# Substitutions in a nanobody against heme oxygenase

The target is bacterial heme oxygenase (staphylobilin-producing) 2: MFIAMNRFKIKLGCEQEFIDIWKGRDSYLNEVSGFQSFNLLQGATNEEYTLFSSHAVWESRAAFDAWTKSEAFRKAHANAGSRRDIYLGHPQLECFEAVI

The starting nanobody, numbered sequentially like the target, is: QVQLVESGGGMVQPGGSLRLSCAASGFTYSDYLDSWVRRAPGKGPEWVSTIEAFTGSIDYADSVKGRFTISRDNAKNTLYLQMNSLKPEDTALYYCAKITLSPYPAKDYWGQGTQVTVSS

Computed backbone of the complex, before any changes:
């Protein structure tokens, strides 16, 4: 089991706009071999941002890697137009292999 | 702010070579799919080559395999595309992109492109 998490720091007051981006778009993940589950997680809010994380579960690291080369990935990222800047800094990818 | 600036395009005869560069600035903590994407006249985007940040895995479109080489210099925050044995069909506007490795597009970054023209 392989877990990929992207951490996003979202500017205060932009939380619903960020959630709506995710609700309004197709990920095409139902087409992808080895995909298991997805959740968008809302974390703590501090004085500067609200933390969010995507949480994607894959059968294996190989399944995750194959997805990044897939047409499903390209379709999900095609025509991603500019949106107003709701992010503090860059997304951070953190990946984990299950050991128990 | 992230800024991606492509360079190295130009006119070249068939069989020639060019090396494209993509200088990234404002980038500090991000894991992206580093990408070269081209748009030929009257056509949609074609994904030419990628480097996946977590695995380092490299991919090429079949049309460029064996002729193009993607590379990255992390110390200079620069992505490269070495293009050899260029064909008229390679004529396009070439963009670099940093694509978030997320099931849904969040903050993807695109350069403005550099023109490559292959003709006699």
């Amino acid at each position: 089991m392989f877990i990929a998490m992207n951490r996003f720091k979202i500017k205060l007051g932009c939380e619903q706009e960020f959630i709506d981006i995710w609700k309004g778009r197709d990920s095409y993940l139902n087409e992808v071999s080895g995909f298991q589950s997805f959740n968008l997680l809302q974390g703590a809010t501090n004085e500067e941002y609200t933390l969010f994380s995507s949480h994607a579960v894959w059968e294996s690291r190989a399944a995750f890697d194959a997805w990044t080369k897939s047409e499903a990935f390209r379709k999900a990222h095609a025509n991603a137009g500019s949106r107003r800047d709701i992010y503090l800094g860059h997304p951070q990818l953190e990946c984990f292999e299950a050991v128990i | 702010q992230v800024q991606l600036v492509e360079s190295g395009g130009g006119m070249v005869q068939p069989g020639g070579s060019l090396r494209l560069s993509c200088a990234a600035s404002g980038f500090t903590y991000s894991d992206y799919l580093d990408s070269w994407v081209r748009r030929a006249p009257g056509k949609g985007p074609e994904w030419v080559s990628t480097i996946e940040a977590f695995t380092g895995s490299i991919d090429y479109a079949d049309s460029v395999k064996g002729r193009f080489t993607i590379s990255r210099d992390n110390a200079k925050n620069t992505l490269y595309l070495q293009m050899n044995s260029l064909k008229p069909e390679d004529t396009a506007l070439y963009y670099c992109a940093k694509i978030t490795l997320s099931p849904y597009p969040a903050k993807d970054y695109w350069g403005q492109g550099t023109q490559v023209t292959v003709s006699s």

All structures and outcomes here are computed predictions, untested by experiment.

## F54→Y/S102→T/Y104→R/A106→P

Does the binder attach better after F54→Y/S102→T/Y104→R/A106→P? Yes, it is predicted to, and all four are carried forward.

In the binder's CDR3 loop, T102 adds a methyl group and packing against target N6 and W22. P106 gains target F18 and a backbone hydrogen bond to Y87. R104 touches fewer residues than the tyrosine did, while Y54 keeps its neighbours. Better filling of an aromatic pocket may explain the gain, though no substitution is isolated.

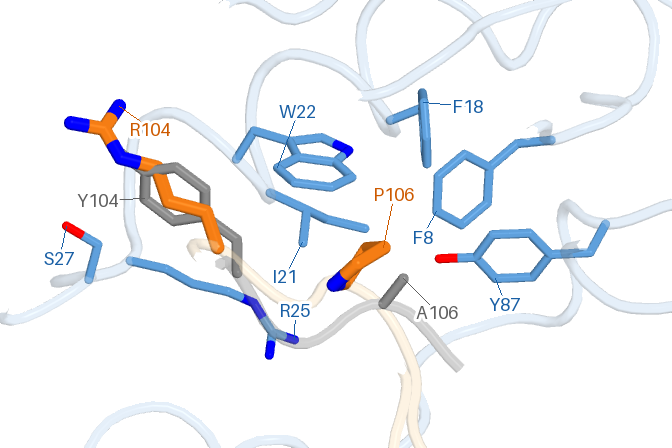
Y104→R/A106→P near target F8, F18, W22 and Y87, with old side chains gray, new ones orange and target residues blue. Only one of the repeated predictions is pictured each time, with dashes for its possible hydrogen bonds; the discussion ignores those that don't recur across predictions.

## Y32→L/L101→T

Should we consider Y32→L/L101→T a downgrade from the best design so far? Yes, a large predicted downgrade.

This candidate cannot be placed reliably, so only the old contacts guide us. Binder Y32 hydrogen-bonds to target H90 and P91, which leucine's side chain cannot do. Binder L101 rests against target F64, T68, F73 and L93, a mostly oily patch that probably suits small, polar threonine poorly.

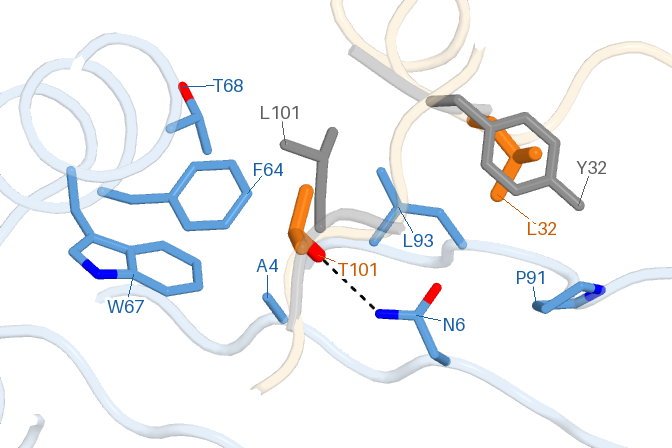
Y32→L/L101→T near target N6, F64, P91 and L93.

## D31→S/I99→L

Is D31→S/I99→L an improvement? Yes, a computed improvement, and it becomes the best design so far.

Binder S31 adds a hydrogen bond to the backbone of target L93. L99 meets target F73 and H77 as isoleucine did, perhaps with a better-fitting shape. Either could help, although two CDR3 backbone hydrogen bonds disappear.

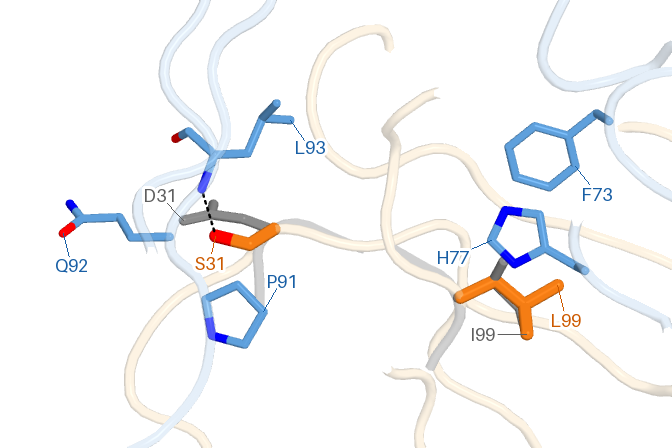
D31→S/I99→L near target F73, H77 and L93.

## S31→D/E52→Q

What does S31→D/E52→Q do to binding? Predicted binding improves, and both substitutions stay.

Restoring binder D31 gives up the hydrogen bond to target L93. Q52 still touches target T68 but removes a negative charge beside target D65. Relief of that repulsion is a plausible, though unisolated, cause.

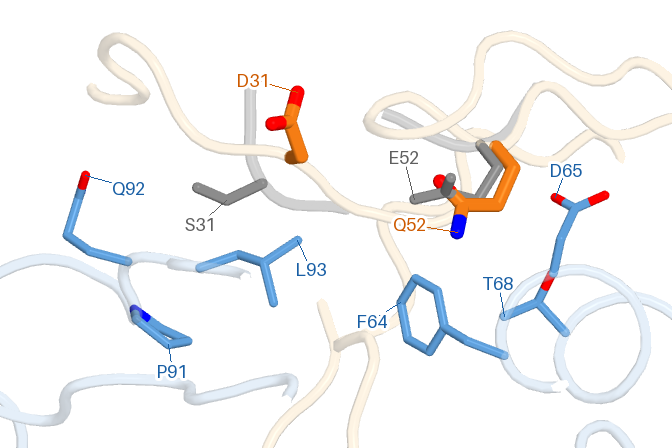
S31→D/E52→Q near target D65, T68 and L93.

## G26→Q/L101→S

Would G26→Q/L101→S be a step backward? Yes, modelled binding worsens sharply.

Binder position 26 only grazes target H90 either way. S101 retains the backbone hydrogen bond to target N6 and contact with F64, but loses T68, F73 and L93. The missing hydrophobic bulk is the likelier cause.

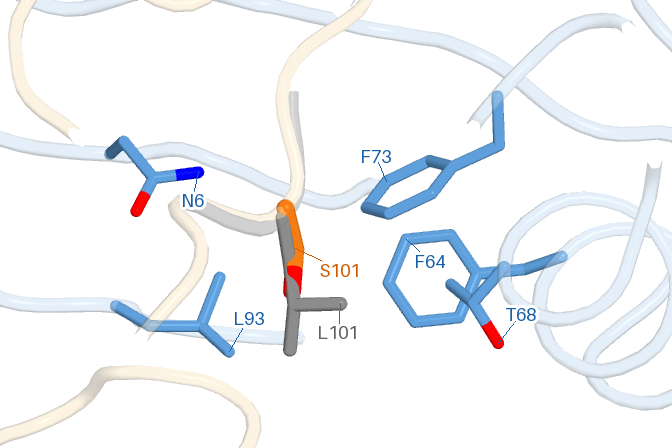
L101→S near target F64, T68, F73 and L93.

## L101→A/R104→G

Suppose we introduce L101→A/R104→G: what happens? Expected binding decreases greatly.

Alanine is nonpolar but short, and it too loses target T68, F73 and L93. Glycine gives up the arginine's packing against target W22, S27 and F38. Both losses may contribute.

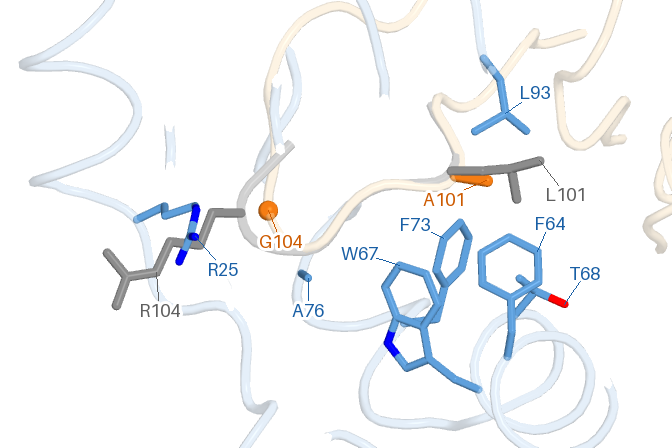
L101→A/R104→G near target R25, F64, F73 and L93.

## L99→H/L101→A

Does L99→H/L101→A help the binder attach? No, it is predicted to attach far less well.

Binder H99 keeps target F73 and H77, though with a more polar side chain. A101 loses target T68 and F73. Every candidate that shrinks L101 has suffered, which implicates that leucine even though it never changes alone.

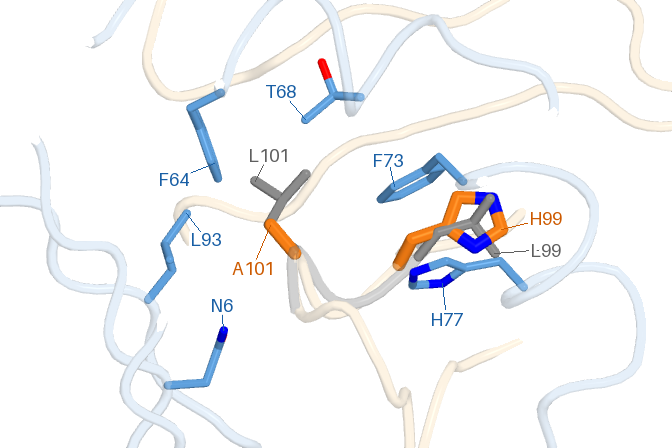
L99→H/L101→A near target F64, T68, F73 and H77.

## F27→N/Q52→M/P103→F/P105→Q

Does F27→N/Q52→M/P103→F/P105→Q count as a downgrade? Yes, a severe one in the predictions.

Binder N27 lets go of target H90, M52 shifts from target T68 to F64, and Q105 loses target R25, A76 and A80. F103 trades target A56 for F35 and W58. Reaching more aromatic residues does not rescue this candidate, perhaps because the prolines shape the loop.

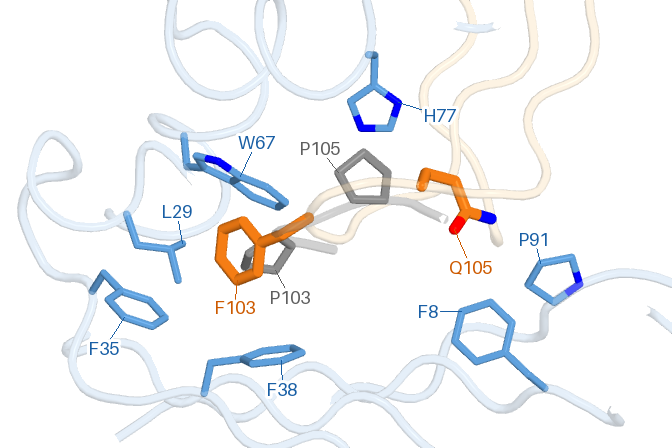
P103→F/P105→Q near target L29, F35, F38, W67 and H77.

## S30→N/Q52→L/R104→Y/D108→A

Is S30→N/Q52→L/R104→Y/D108→A better than the best design so far? No, computed binding takes a large step backward.

Binder Y104 covers the same residues as arginine. However, N30 loses the hydrogen bond to target P91, A108 loses the one to target H77, and L52 merely brushes target T68. The lost polar contacts may matter most.

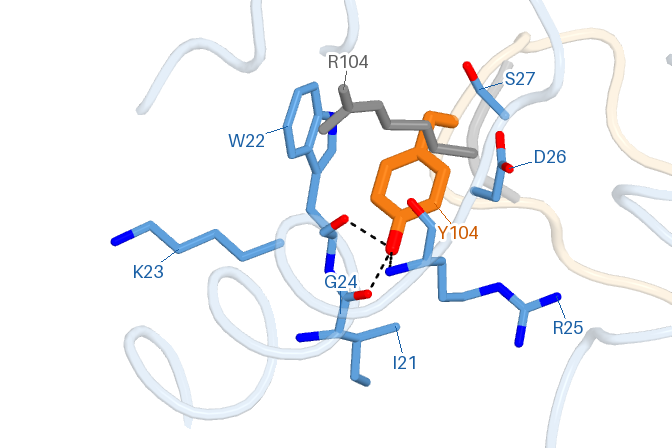
R104→Y near target W22, R25 and S27.

## L33→A/T102→S/P106→G/K107→V

What is the outcome of L33→A/T102→S/P106→G/K107→V? Predicted binding shows no meaningful shift, so the candidate is not adopted.

Binder A33 still touches target F73, and V107 adds target P91. S102 and G106 surrender their aromatic packing but form backbone hydrogen bonds to target H77 and Y87, respectively. These gains may offset the losses.

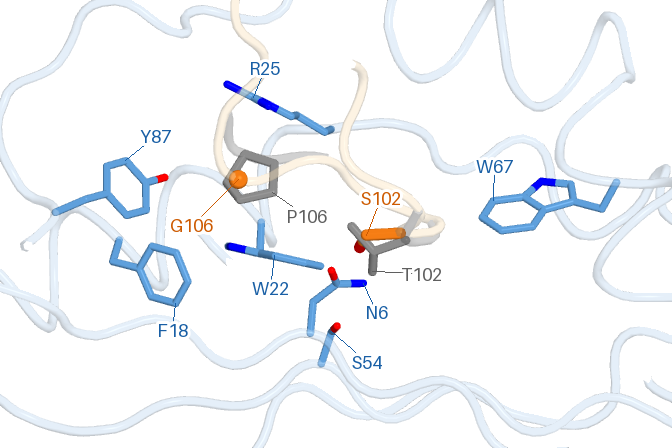
T102→S/P106→G near target F18, W22, S54 and Y87.

## S30→T/P103→Y

Would S30→T/P103→Y set the binder back? Yes, modelled binding is much worse.

Binder T30 loses the hydrogen bond to target P91. Y103 gains target S27 but loses A56. A large ring with a hydroxyl may fit this hydrophobic pocket less well than compact proline.

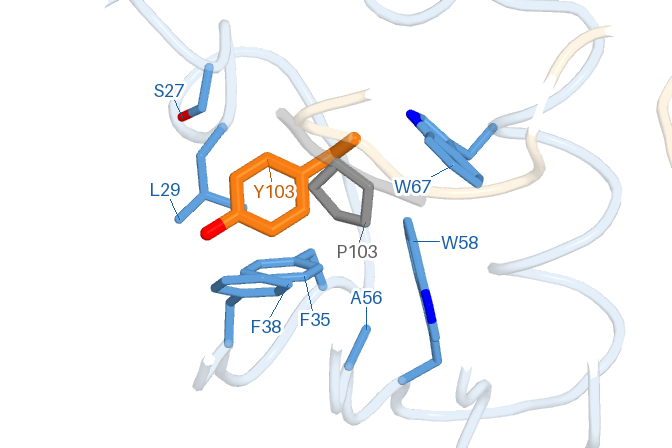
P103→Y near target L29, F38, A56 and W67.

## P103→M/D108→Y

If we make P103→M/D108→Y, what happens to binding? It is predicted to fall steeply.

No dependable arrangement of the complex emerges, so the new contacts are unknown. Methionine removes proline's backbone constraint, and tyrosine replaces an aspartate that hydrogen-bonds to target H77. Either might unsettle CDR3.

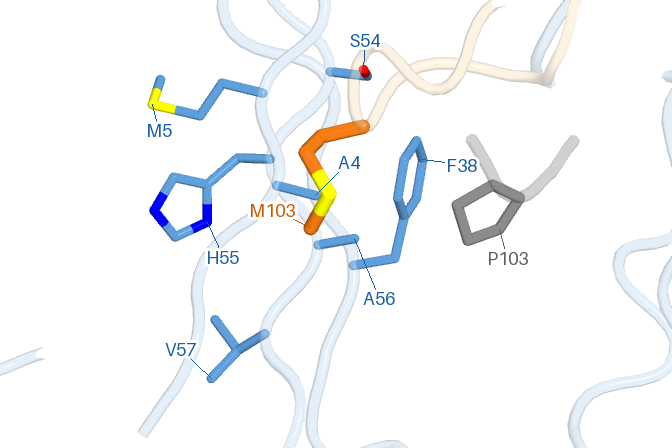
P103→M, laid onto the earlier design's pose, near target F38, S54 and A56.

## F27→K/P105→V

Is F27→K/P105→V an improvement? No, it is a major predicted setback.

Binder K27 only skims target H90, where phenylalanine offered a flat ring. V105 keeps most of the proline's contacts but loses target A80, and two hydrogen bonds from the binder's CDR1 loop vanish. These modest changes only partly explain so large a drop.

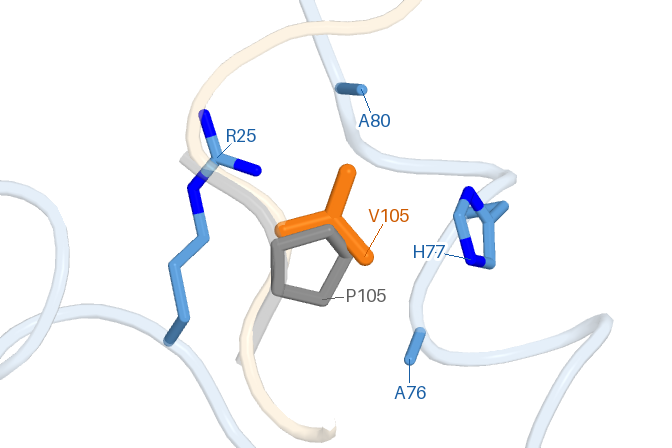
P105→V near target R25, A76, H77 and A80.

## S57→Y/P105→L

How does S57→Y/P105→L turn out? Computed binding is greatly reduced.

The candidate's placement is too uncertain to read contacts from. Binder S57 had hydrogen-bonded to target D65, and P105 had nestled against target A76, H77 and A80. Larger side chains may crowd both sites.

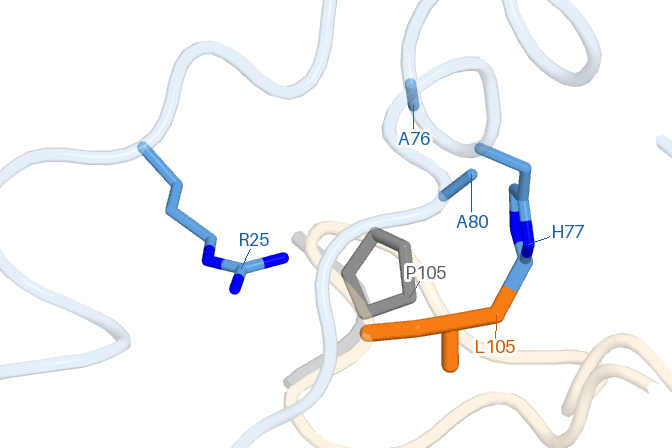
P105→L near target R25, A76, H77 and A80.

## Y54→F/D59→L

Would Y54→F/D59→L be a step backward? Yes, expected binding worsens greatly.

Binder L59 still touches target K69 but cannot keep the salt bridge to target R74. F54 stays with target R61 while losing F2, L93 and C95. Since phenylalanine reached F2 and C95 in the starting design, the lost charge pair is the stronger suspect.

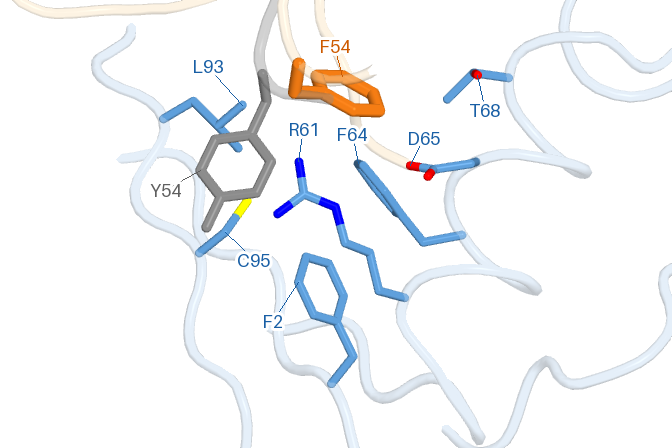
Y54→F near target F2, R61, L93 and C95.

## Q52→L/L99→R/T102→S/R104→Y

What happens if we introduce Q52→L/L99→R/T102→S/R104→Y? Predicted binding decreases sharply.

The modelled complex is unreliable. Binder S102 and Y104 were accommodated in the starting design, so suspicion falls on R99, which puts a charge where leucine met target F73 and H77, and on L52, which replaces a polar contact partner of target T68.

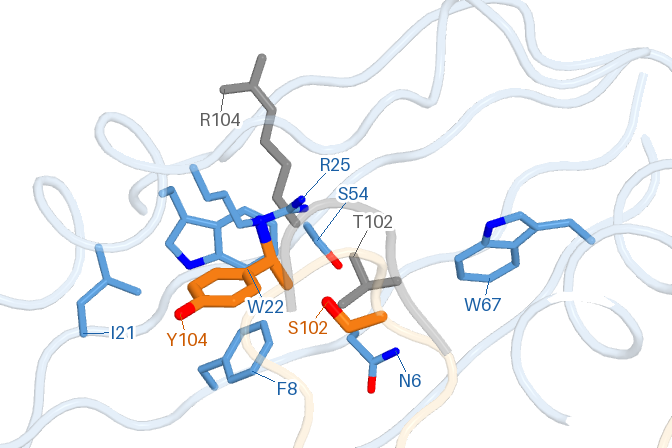
T102→S/R104→Y near target N6, W22, R25 and S54.

## What this target wants

The best design overall carries E52→Q/F54→Y/I99→L/S102→T/Y104→R/A106→P and is predicted to bind far better than the start: QVQLVESGGGMVQPGGSLRLSCAASGFTYSDYLDSWVRRAPGKGPEWVSTIQAYTGSIDYADSVKGRFTISRDNAKNTLYLQMNSLKPEDTALYYCAKLTLTPRPPKDYWGQGTQVTVSS

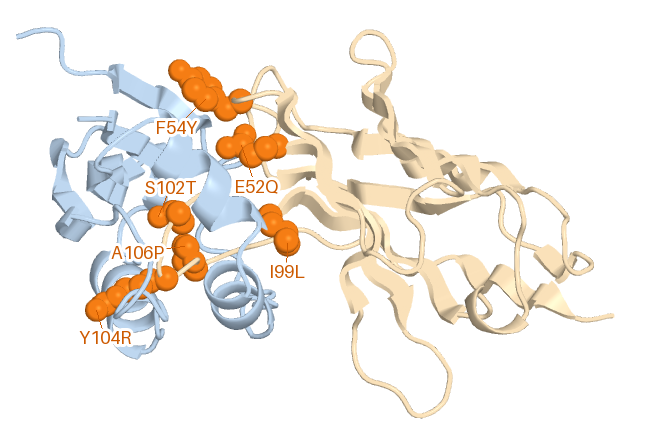
The final complex, with the target pale blue, the binder pale orange and side chains that differ from the start as orange spheres.

Because substitutions always come in groups, the preferences of single positions are inferred. The predictions favor a CDR3 that fills the target's hydrophobic pockets: leucine at binder positions 99 and 101 against target F73 and its neighbours, and compact prolines at binder 103 and 105. Binder positions 33, 102, 106 and 107 appear more forgiving, at least when changed together.

Around that core, they favor aromatic binder F27 and Y32 beside target H90, hydrogen bonds from binder S30, S57 and D108, an acid at binder 59 facing target R74, and neutral, polar glutamine at binder 52. They argue against shrinking L101, putting bulkier residues at 103 or 105, adding charge at 99, placing an acid beside target D65, or trading polar anchors for oily side chains.